# Reshaping a nanobody against a homing endonuclease domain

The surface this nanobody covers is made mostly of β-strands and neighbouring loops, with a small contribution from a helix, and it mixes aromatic, acidic and basic side chains. It belongs to a DOD-type homing endonuclease domain-containing protein from Candidatus Taylorbacteria.

Target sequence: MSKELRRVFLRAFFNDEGSVYFIGKRRAIRGYQHDGRILNLIQRLLRRLGIRSKVDMAYNEVTITRRRNLELFEKEINFSAGVCVNGNRSNSVWKHSFEKRELLRKMLASYR

Starting nanobody: QVQLQESGGGLVQPGGSLRLSCTASESLSNLHIVGWYRQISGKERELVARIIIKGGYTDYSDSVKGRFTITRDNTKNTVYLQMNSLKRGDTAVYYCNAKLLDDGPREEIWGQGTQVTVSS

Folding the sequences together gives this model.
């Protein structure tokens, strides 16, 4: 899989299954997938772009943390224009239809 | 804080059926994974069945596949475990578990457990 195909695949995954976690000074991008083999593939593809992540099979989740990894995510992958959060979860900070890429930009700006 | 209340345990003959219920104190849409675990006396707690709330995907342990069915009723904030063709080896305390996957810290909630006894 070429580098550009890896980027396109990852962007599609995170557009659909990704969330921006930003509460206080804790910052992450999380992605959900019921198939652990696909989670492991996502982690490997992220690593090939220099992005470190953790897979937690009990939560069916891949998580990207730390400033360097999150900056690389925005640079190499990002969310597409018009892709918005869903505020359905009661404990979500984002109760409005915000763009995921805007939330990521806000999150990265908070490092300064 | 989310709380879980189990019910439906009891004494049943081999080949019989029981339905366990796990009612959450808030909407199921606020949860990520709801599952049933069991602890057979003298053994470690083991996964029996789980449902991923987003998408409704289910997983079963091999020992119960084809006999047990996990379902949900979003209007009652309840997840069910239908247990058919019960065997003596299914005797255990059954626990409901919920994993929250929110924009905050990860949380895991357990119910108090309900006894299922399969005996003639």
């Amino acid at each position: 899989m070429s580098k550009e195909l890896r980027r396109v695949f990852l962007r599609a995954f995170f557009n659909d299954e990704g969330s921006v976690y930003f509460i206080g000074k804790r910052r992450a991008i999380r992605g959900y997938q019921h198939d652990g083999r696909i989670l492991n593939l996502i982690q490997r593809l992220l690593r090939r772009l220099g992005i470190r992540s953790k897979v937690d099979m009990a939560y069916n989740e891949v998580t990207i943390t730390r400033r360097r990894n999150l900056e690389l995510f925005e640079k190499e992958i990002n969310f597409s224009a018009g892709v918005c959060v869903n505020g359905n979860r009661s404990n979500s900070v984002w109760k409005h239809s915000f763009e995921k890429r805007e939330l990521l930009r806000k999150m990265l700006a908070s490092y300064r | 804080q989310v709380q879980l209340q189990e019910s439906g345990g009891g004494l049943v003959q081999p080949g019989g059926s029981l339905r366990l219920s796990c009612t959450a104190s808030e909407s199921l849409s606020n949860l990520h994974i709801v599952g049933w675990y069991r602890q057979i006396s003298g053994k470690e707690r083991e996964l029996v069945a789980r449902i991923i709330i987003k998408g409704g995907y289910t997983d079963y342990s091999d020992s119960v596949k084809g006999r047990f069915t996990i379902t949900r009723d979003n209007t009652k904030n309840t997840v069910y475990l239908q247990m058919n063709s019960l065997k003596r080896g299914d005797t255990a305390v059954y626990y409901c578990n919920a994993k929250l996957l929110d924009d905050g810290p990860r949380e895991e909630i357990w119910g108090q457990g309900t006894q299922v006894t399969v005996s003639s």

Every structure and outcome here is computed, and none has been confirmed by experiment. Numbering runs sequentially along each chain, not by an antibody scheme. All mutations are in the nanobody, and each mutant is built on and compared with the baseline, the best design up to that point.

## 1. R50F and D102E

This mutant is expected to be a weaker binder. In the baseline, Arg50 in CDR2 hydrogen bonds to the target's Asn60, and the backbone of Asp102 in CDR3 bonds to the target's Arg30. Phenylalanine has no polar group to replace the first bond, a plausible cost. However, the mutant cannot be placed reliably on the target, and either mutation could be responsible.

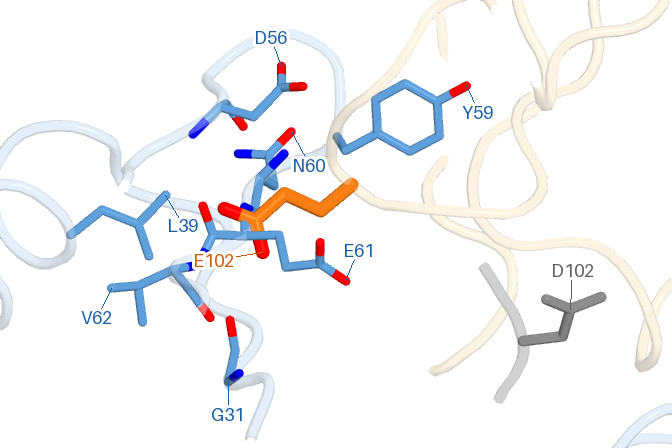
D102E laid onto the earlier pose near the target's Tyr59, Asn60 and Glu61, with the old side chain gray, the new one orange and target residues blue. In every panel, a dashed line is a polar contact in that particular model; the discussion ignores those that don't recur across predictions.

## 2. N30L, R50K, I52V and D103N

The modelled interaction gets weaker. Leucine cannot make the hydrogen bond from CDR1's Asn30 to the target's Ser90. Lysine and valine shorten the CDR2 side chains that reach the target's Asn60 and His34, and asparagine neutralizes the CDR3 residue bonded to its Ser92. With four changes and no dependable pose, the cause stays open.

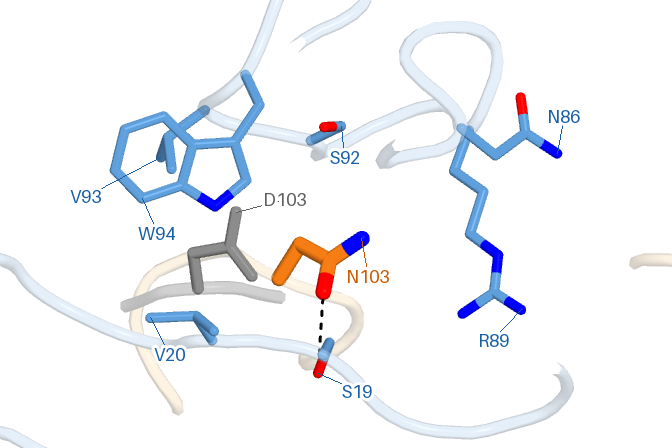
D103N near the target's Arg89, Ser92 and Val93.

## 3. K54H

The result is a poorer predicted binder. Lys54 in CDR2 forms a salt bridge with Glu17, on a target helix. Histidine is shorter and mostly uncharged at neutral pH, so it probably cannot sustain that pairing, though the mutant's position is too uncertain to show this.

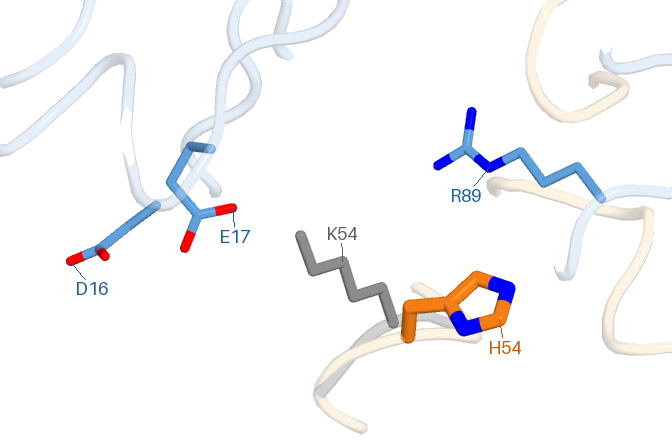
K54H laid onto the earlier pose, with the target's Asp16, Glu17 and Arg89.

## 4. N30D, L100F, R106K and E108W

These four mutations weaken the modelled interaction and leave the binding pose uncertain. Arg106 in CDR3 forms salt bridges with the target's Asp56 and Glu61, lies against its Tyr59 and hydrogen bonds to its Thr63. Lysine keeps the charge but lacks the broad guanidinium group that can serve several partners at once.

That is only one possible explanation. The mutant also charges the nanobody's partner for target Ser90, and puts large rings at positions 100 and 108, which previously only grazed target Tyr59.

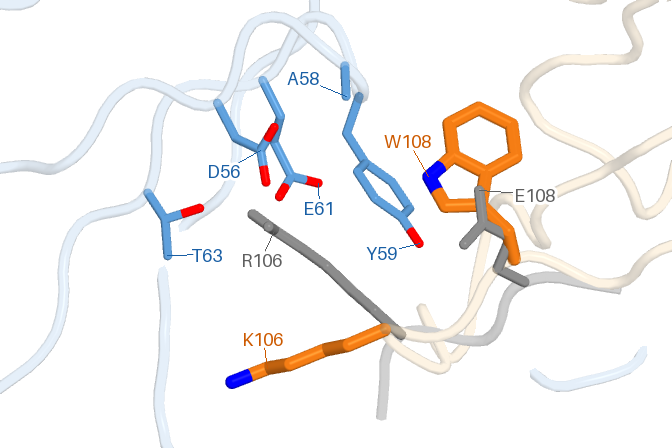
R106K and E108W laid onto the earlier pose, with the target's Asp56, Tyr59, Glu61 and Thr63.

## 5. Y57V, D102P, D103E and E107Q

Binding is predicted to weaken. Valine removes the CDR2 ring resting on the target's His34. In CDR3, proline constrains a backbone that bonds to target Arg30, glutamate lengthens the side chain meeting target Ser92, and glutamine removes a charge at the fringe of target Tyr59. No convincing complex emerges to tell these effects apart.

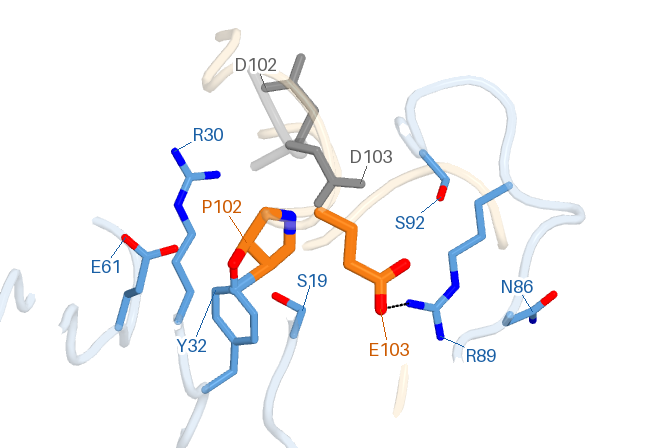
D103E and D102P near the target's Arg30, Arg89 and Ser92.

## 6. D103R

This reversal of charge is expected to make a weaker binder. The nanobody's Asp103 touches and hydrogen bonds to Ser92, in a target loop that also carries Arg89. A long positive side chain may be unwelcome there, although the mutant settles into no trustworthy pose.

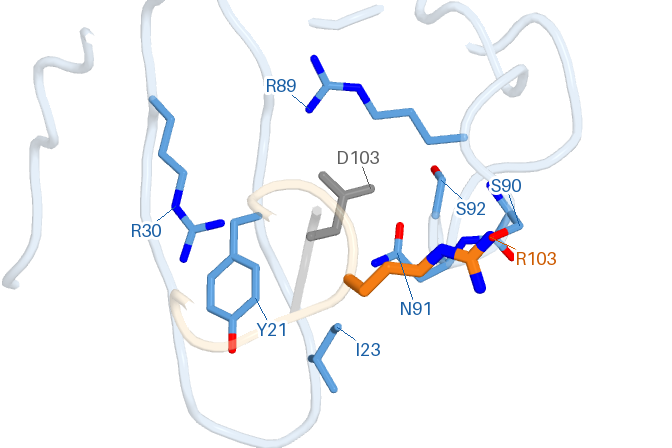
D103R laid onto the earlier pose, with the target's Arg89, Asn91 and Ser92.

## 7. P105A

The alanine mutant is a poorer predicted binder, with no well-defined placement on the target. Pro105 in CDR3 only brushes the target's Tyr21, so direct contacts do little to explain the result. Alanine may give up proline's stiffening of the loop while offering no new interaction in return.

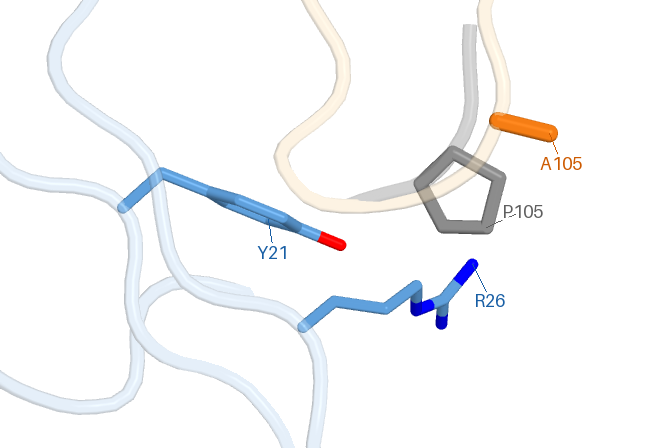
P105A beside the target's Tyr21 and Arg26.

## 8. K99Y and D102L

The modelled interaction weakens with this CDR3 pair. Lys99 lies against the target's Ala58 and Tyr59, where a rigid ring may fit less well than a flexible chain. Leucine at 102 puts a hydrocarbon where the backbone meets target Arg30. The pose is unreliable, so neither idea can be checked.

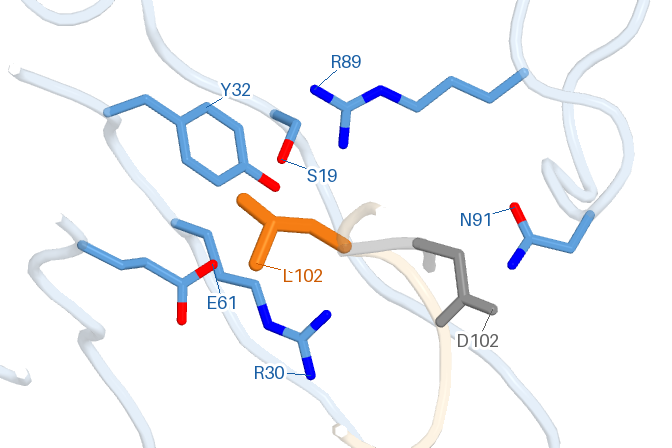
D102L laid onto the earlier pose, with the target's Arg30, Tyr32 and Arg89.

## 9. I52H and L101M

This mutant is expected to be a stronger binder, and it becomes the baseline. Ile52 in CDR2 rested only on the target's His34. Histidine keeps that contact, adds packing against the target's Tyr32 and Asn60, and hydrogen bonds to that tyrosine. A ring with polar nitrogens seems well suited to such aromatic and polar neighbours.

In CDR3, Leu101 lay against the target's Tyr32 and Glu61. The more flexible methionine meets Tyr59 and Glu61, while its backbone bonds to target Asn91. Both positions gain interactions, so neither can take sole credit.

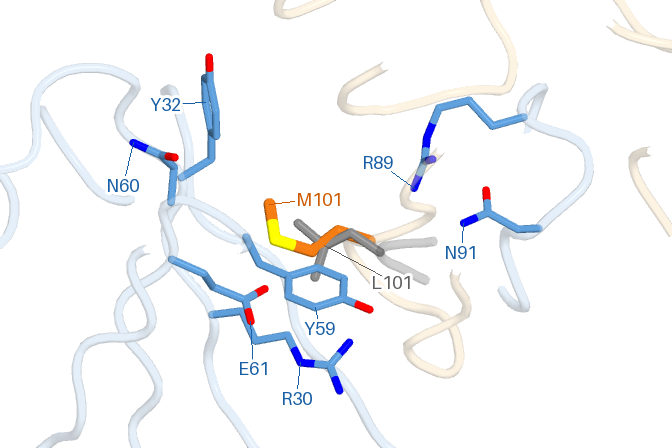
L101M among the target's Tyr32, Tyr59, Glu61 and Asn91.

## 10. L100I

The modelled interaction gets stronger, and the mutation is carried forward. Leu100 in CDR3 made only glancing contact with the target's Tyr59 and Asn91, whereas isoleucine sits against Asn91. Branching nearer the backbone may help position the loop.

The contacts do not fully explain the gain. The nanobody's His32 loses its packing on target Tyr32 and its bond to the backbone of target Tyr59, and Arg106 loses its bond to target Thr63.

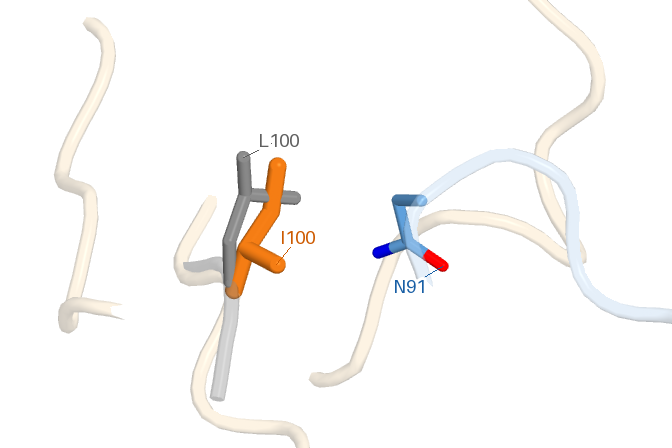
L100I beside the target's Asn91.

## 11. K54R, M101Y, P105E and E107S

Together these give a better predicted binder, and all four join the baseline. Arg54 keeps the salt bridge to target Glu17 and now lies against target Arg89, despite their like charges. Tyr101 gives up methionine's contact with target Tyr32, but spans the target's Tyr59, Glu61, Ser90 and Asn91 and hydrogen bonds to Glu61.

Pro105, which in the previous baseline rested on target Ile23, becomes a glutamate that hydrogen bonds to the target's Tyr21 and forms a salt bridge with its Arg26. Position 107 goes from skimming target Tyr59 to bonding with it through the nanobody's backbone.

Elsewhere, His32 recovers its lost contacts and also packs against target Tyr59. Asp102 loses its links to the target's Arg30 and Arg89, and Asp103 its bond to target Ser92. The gain belongs to the set as a whole.

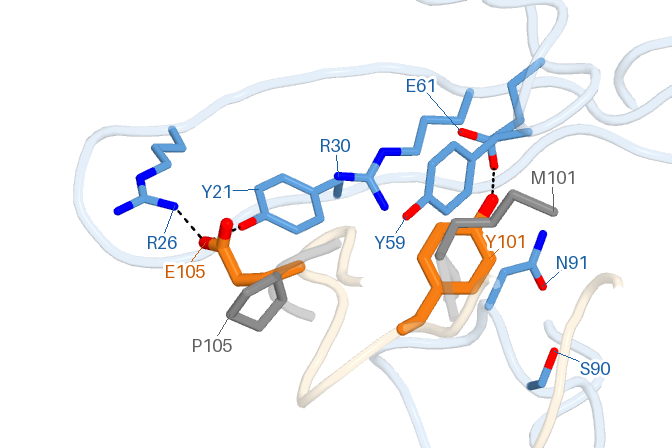
M101Y and P105E, with the old binder laid onto the new pose, near the target's Tyr21, Arg26, Tyr59 and Glu61.

## 12. H32V

Predicted binding becomes much weaker. His32 in CDR1 lies against the target's Tyr32 and Tyr59 and hydrogen bonds to the backbone of Tyr59. With valine, the nanobody adopts a different pose, in which this residue meets target Tyr21 instead. The small, nonpolar side chain offers neither a ring nor a hydrogen bond, which suggests that histidine helps set the nanobody's orientation.

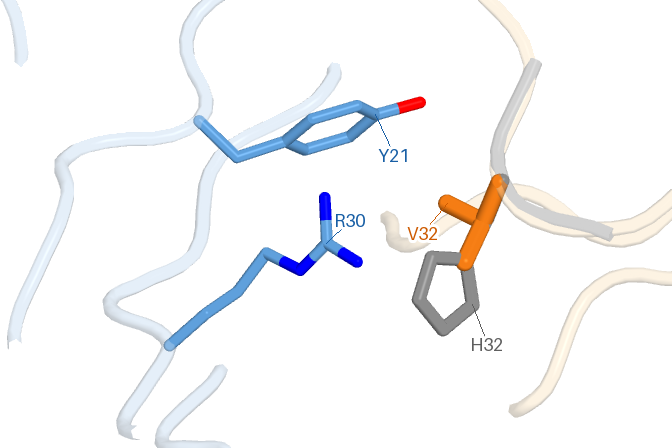
H32V, with the old binder laid onto the new pose, near the target's Tyr21 and Arg30.

## 13. Y101H

This mutant is expected to be a weaker binder. Histidine preserves the hydrogen bond to target Glu61 but loses tyrosine's packing across the target's Tyr59, Glu61, Ser90 and Asn91. The nanobody's Arg106 gains contact with target Arg30, while Arg54 leaves target Arg89. Apparently the hydrogen bond is only part of tyrosine's contribution, and the smaller ring fills the site less well.

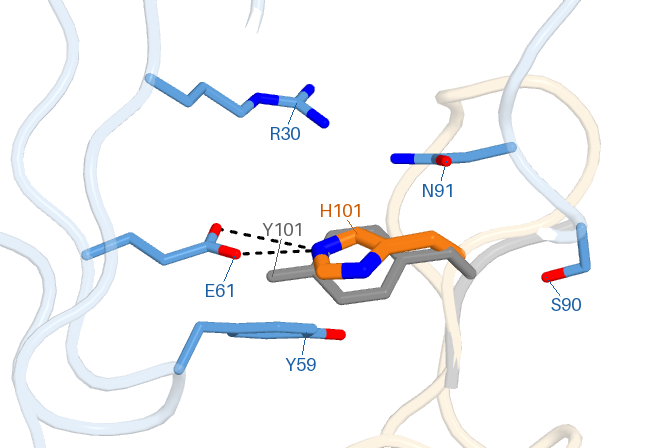
Y101H among the target's Tyr59, Glu61, Ser90 and Asn91.

## 14. H32Y

The modelled interaction gets weaker. The new tyrosine keeps histidine's contacts with the target's Tyr32 and Tyr59, including the backbone bond, and also reaches target Asn91. The nanobody's Arg54 picks up target Tyr32 as well.

However, Tyr101 loses its packing on the target's Glu61 and Ser90, and Arg106 no longer bonds to target Thr63. The larger ring may crowd CDR3, a reminder to judge a mutation by what happens to its neighbours too.

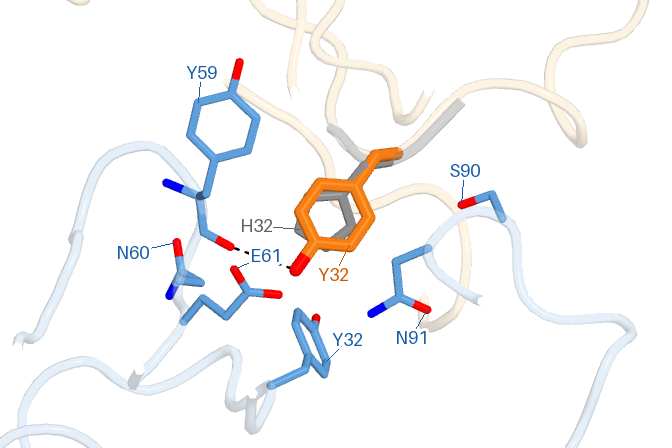
H32Y among the target's Tyr32, Tyr59 and Asn91.

## 15. Y101E

This is a far poorer predicted binder, and no credible pose is found. Glutamate removes the ring that spread across the target's Tyr59, Ser90 and Asn91. In the baseline orientation, it would also bring a negative charge up to target Glu61. Lost packing and repulsion are both likely contributors.

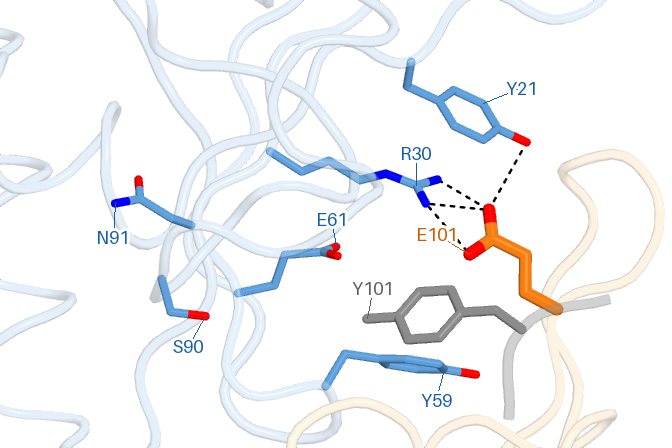
Y101E with the target's Tyr59, Glu61, Ser90 and Asn91.

## 16. Y57L

The leucine mutant is expected to bind more weakly. Both side chains at this CDR2 position rest on the target's His34, so the contacts alone do not account for the difference. A flat aromatic ring may simply pair better with histidine than a branched hydrocarbon does.

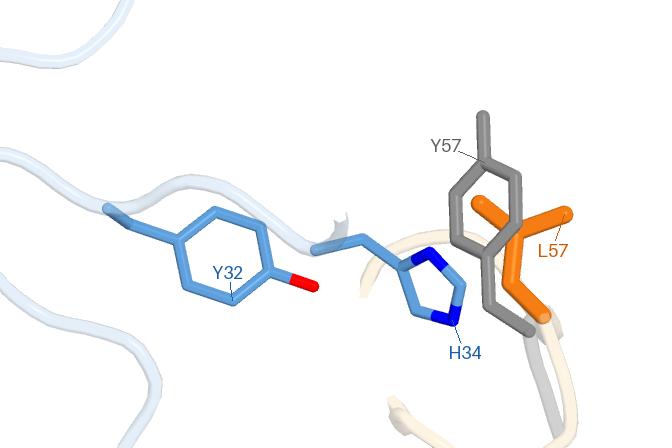
Y57L near the target's Tyr32 and His34.

## 17. Y101W

The modelled interaction becomes much weaker. Tryptophan lies against the target's Arg30 and Glu61, losing tyrosine's hydrogen bond and its contacts with the target's Tyr59, Ser90 and Asn91. The nanobody's Asn30 regains its bond to target Ser90, but His32, Arg54 and Arg106 lose packing against the target's Tyr59, Arg89 and Asp56, respectively. The double ring seems too bulky to sit where tyrosine does.

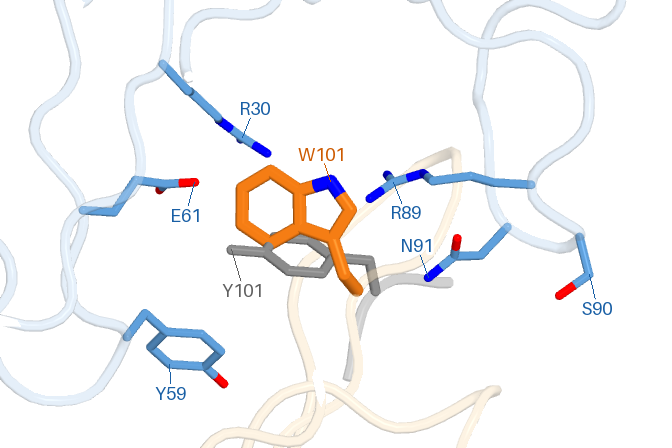
Y101W near the target's Arg30, Tyr59, Glu61 and Asn91.

## What this target wants from a binder

The best design is mutant 11, which carries I52H, K54R, L100I, L101Y, P105E and E107S. It is predicted to be a far stronger binder than the starting nanobody, with moderate confidence in the modelled interface.

Final nanobody: QVQLQESGGGLVQPGGSLRLSCTASESLSNLHIVGWYRQISGKERELVARIHIRGGYTDYSDSVKGRFTITRDNTKNTVYLQMNSLKRGDTAVYYCNAKIYDDGERSEIWGQGTQVTVSS

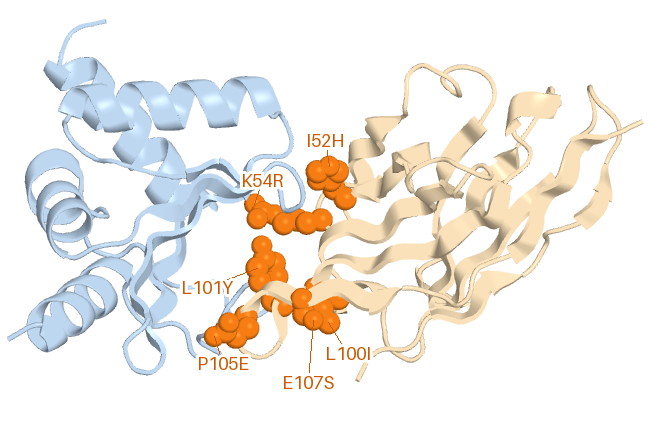
The final complex, with the target pale blue, the nanobody pale orange and side chains that differ from the start shown as orange spheres.

The predictions favor a binder that surrounds the target's Tyr59, here with His32, Ile33, Lys99, Tyr101, Arg106 and the backbone of Ser107. Two of these positions look especially selective about size and polarity. At 32, histidine does better than either valine or tyrosine. At 101, tyrosine combines broad packing with a hydrogen bond to target Glu61, which histidine, glutamate and tryptophan fail to match.

Around this centre, the models favor complementary charges: a long positive side chain at 54 for target Glu17, arginine at 106 for the target's Asp56 and Glu61, and glutamate at 105 for its Arg26 and Tyr21. In CDR2, His52 and Tyr57 set rings against target His34, while Arg50 bonds to target Asn60 and the nearby backbone. Isoleucine is preferred to leucine at 100. The evidence for positions 50, 52 and 106, and for glutamate at 105, is less direct because those changes came only in combination.

The predictions argue against oversized rings at 32 and 101, an acid facing target Glu61, histidine at 54, arginine at 103, alanine at 105, and trading the rings at 32 or 57 for aliphatic side chains.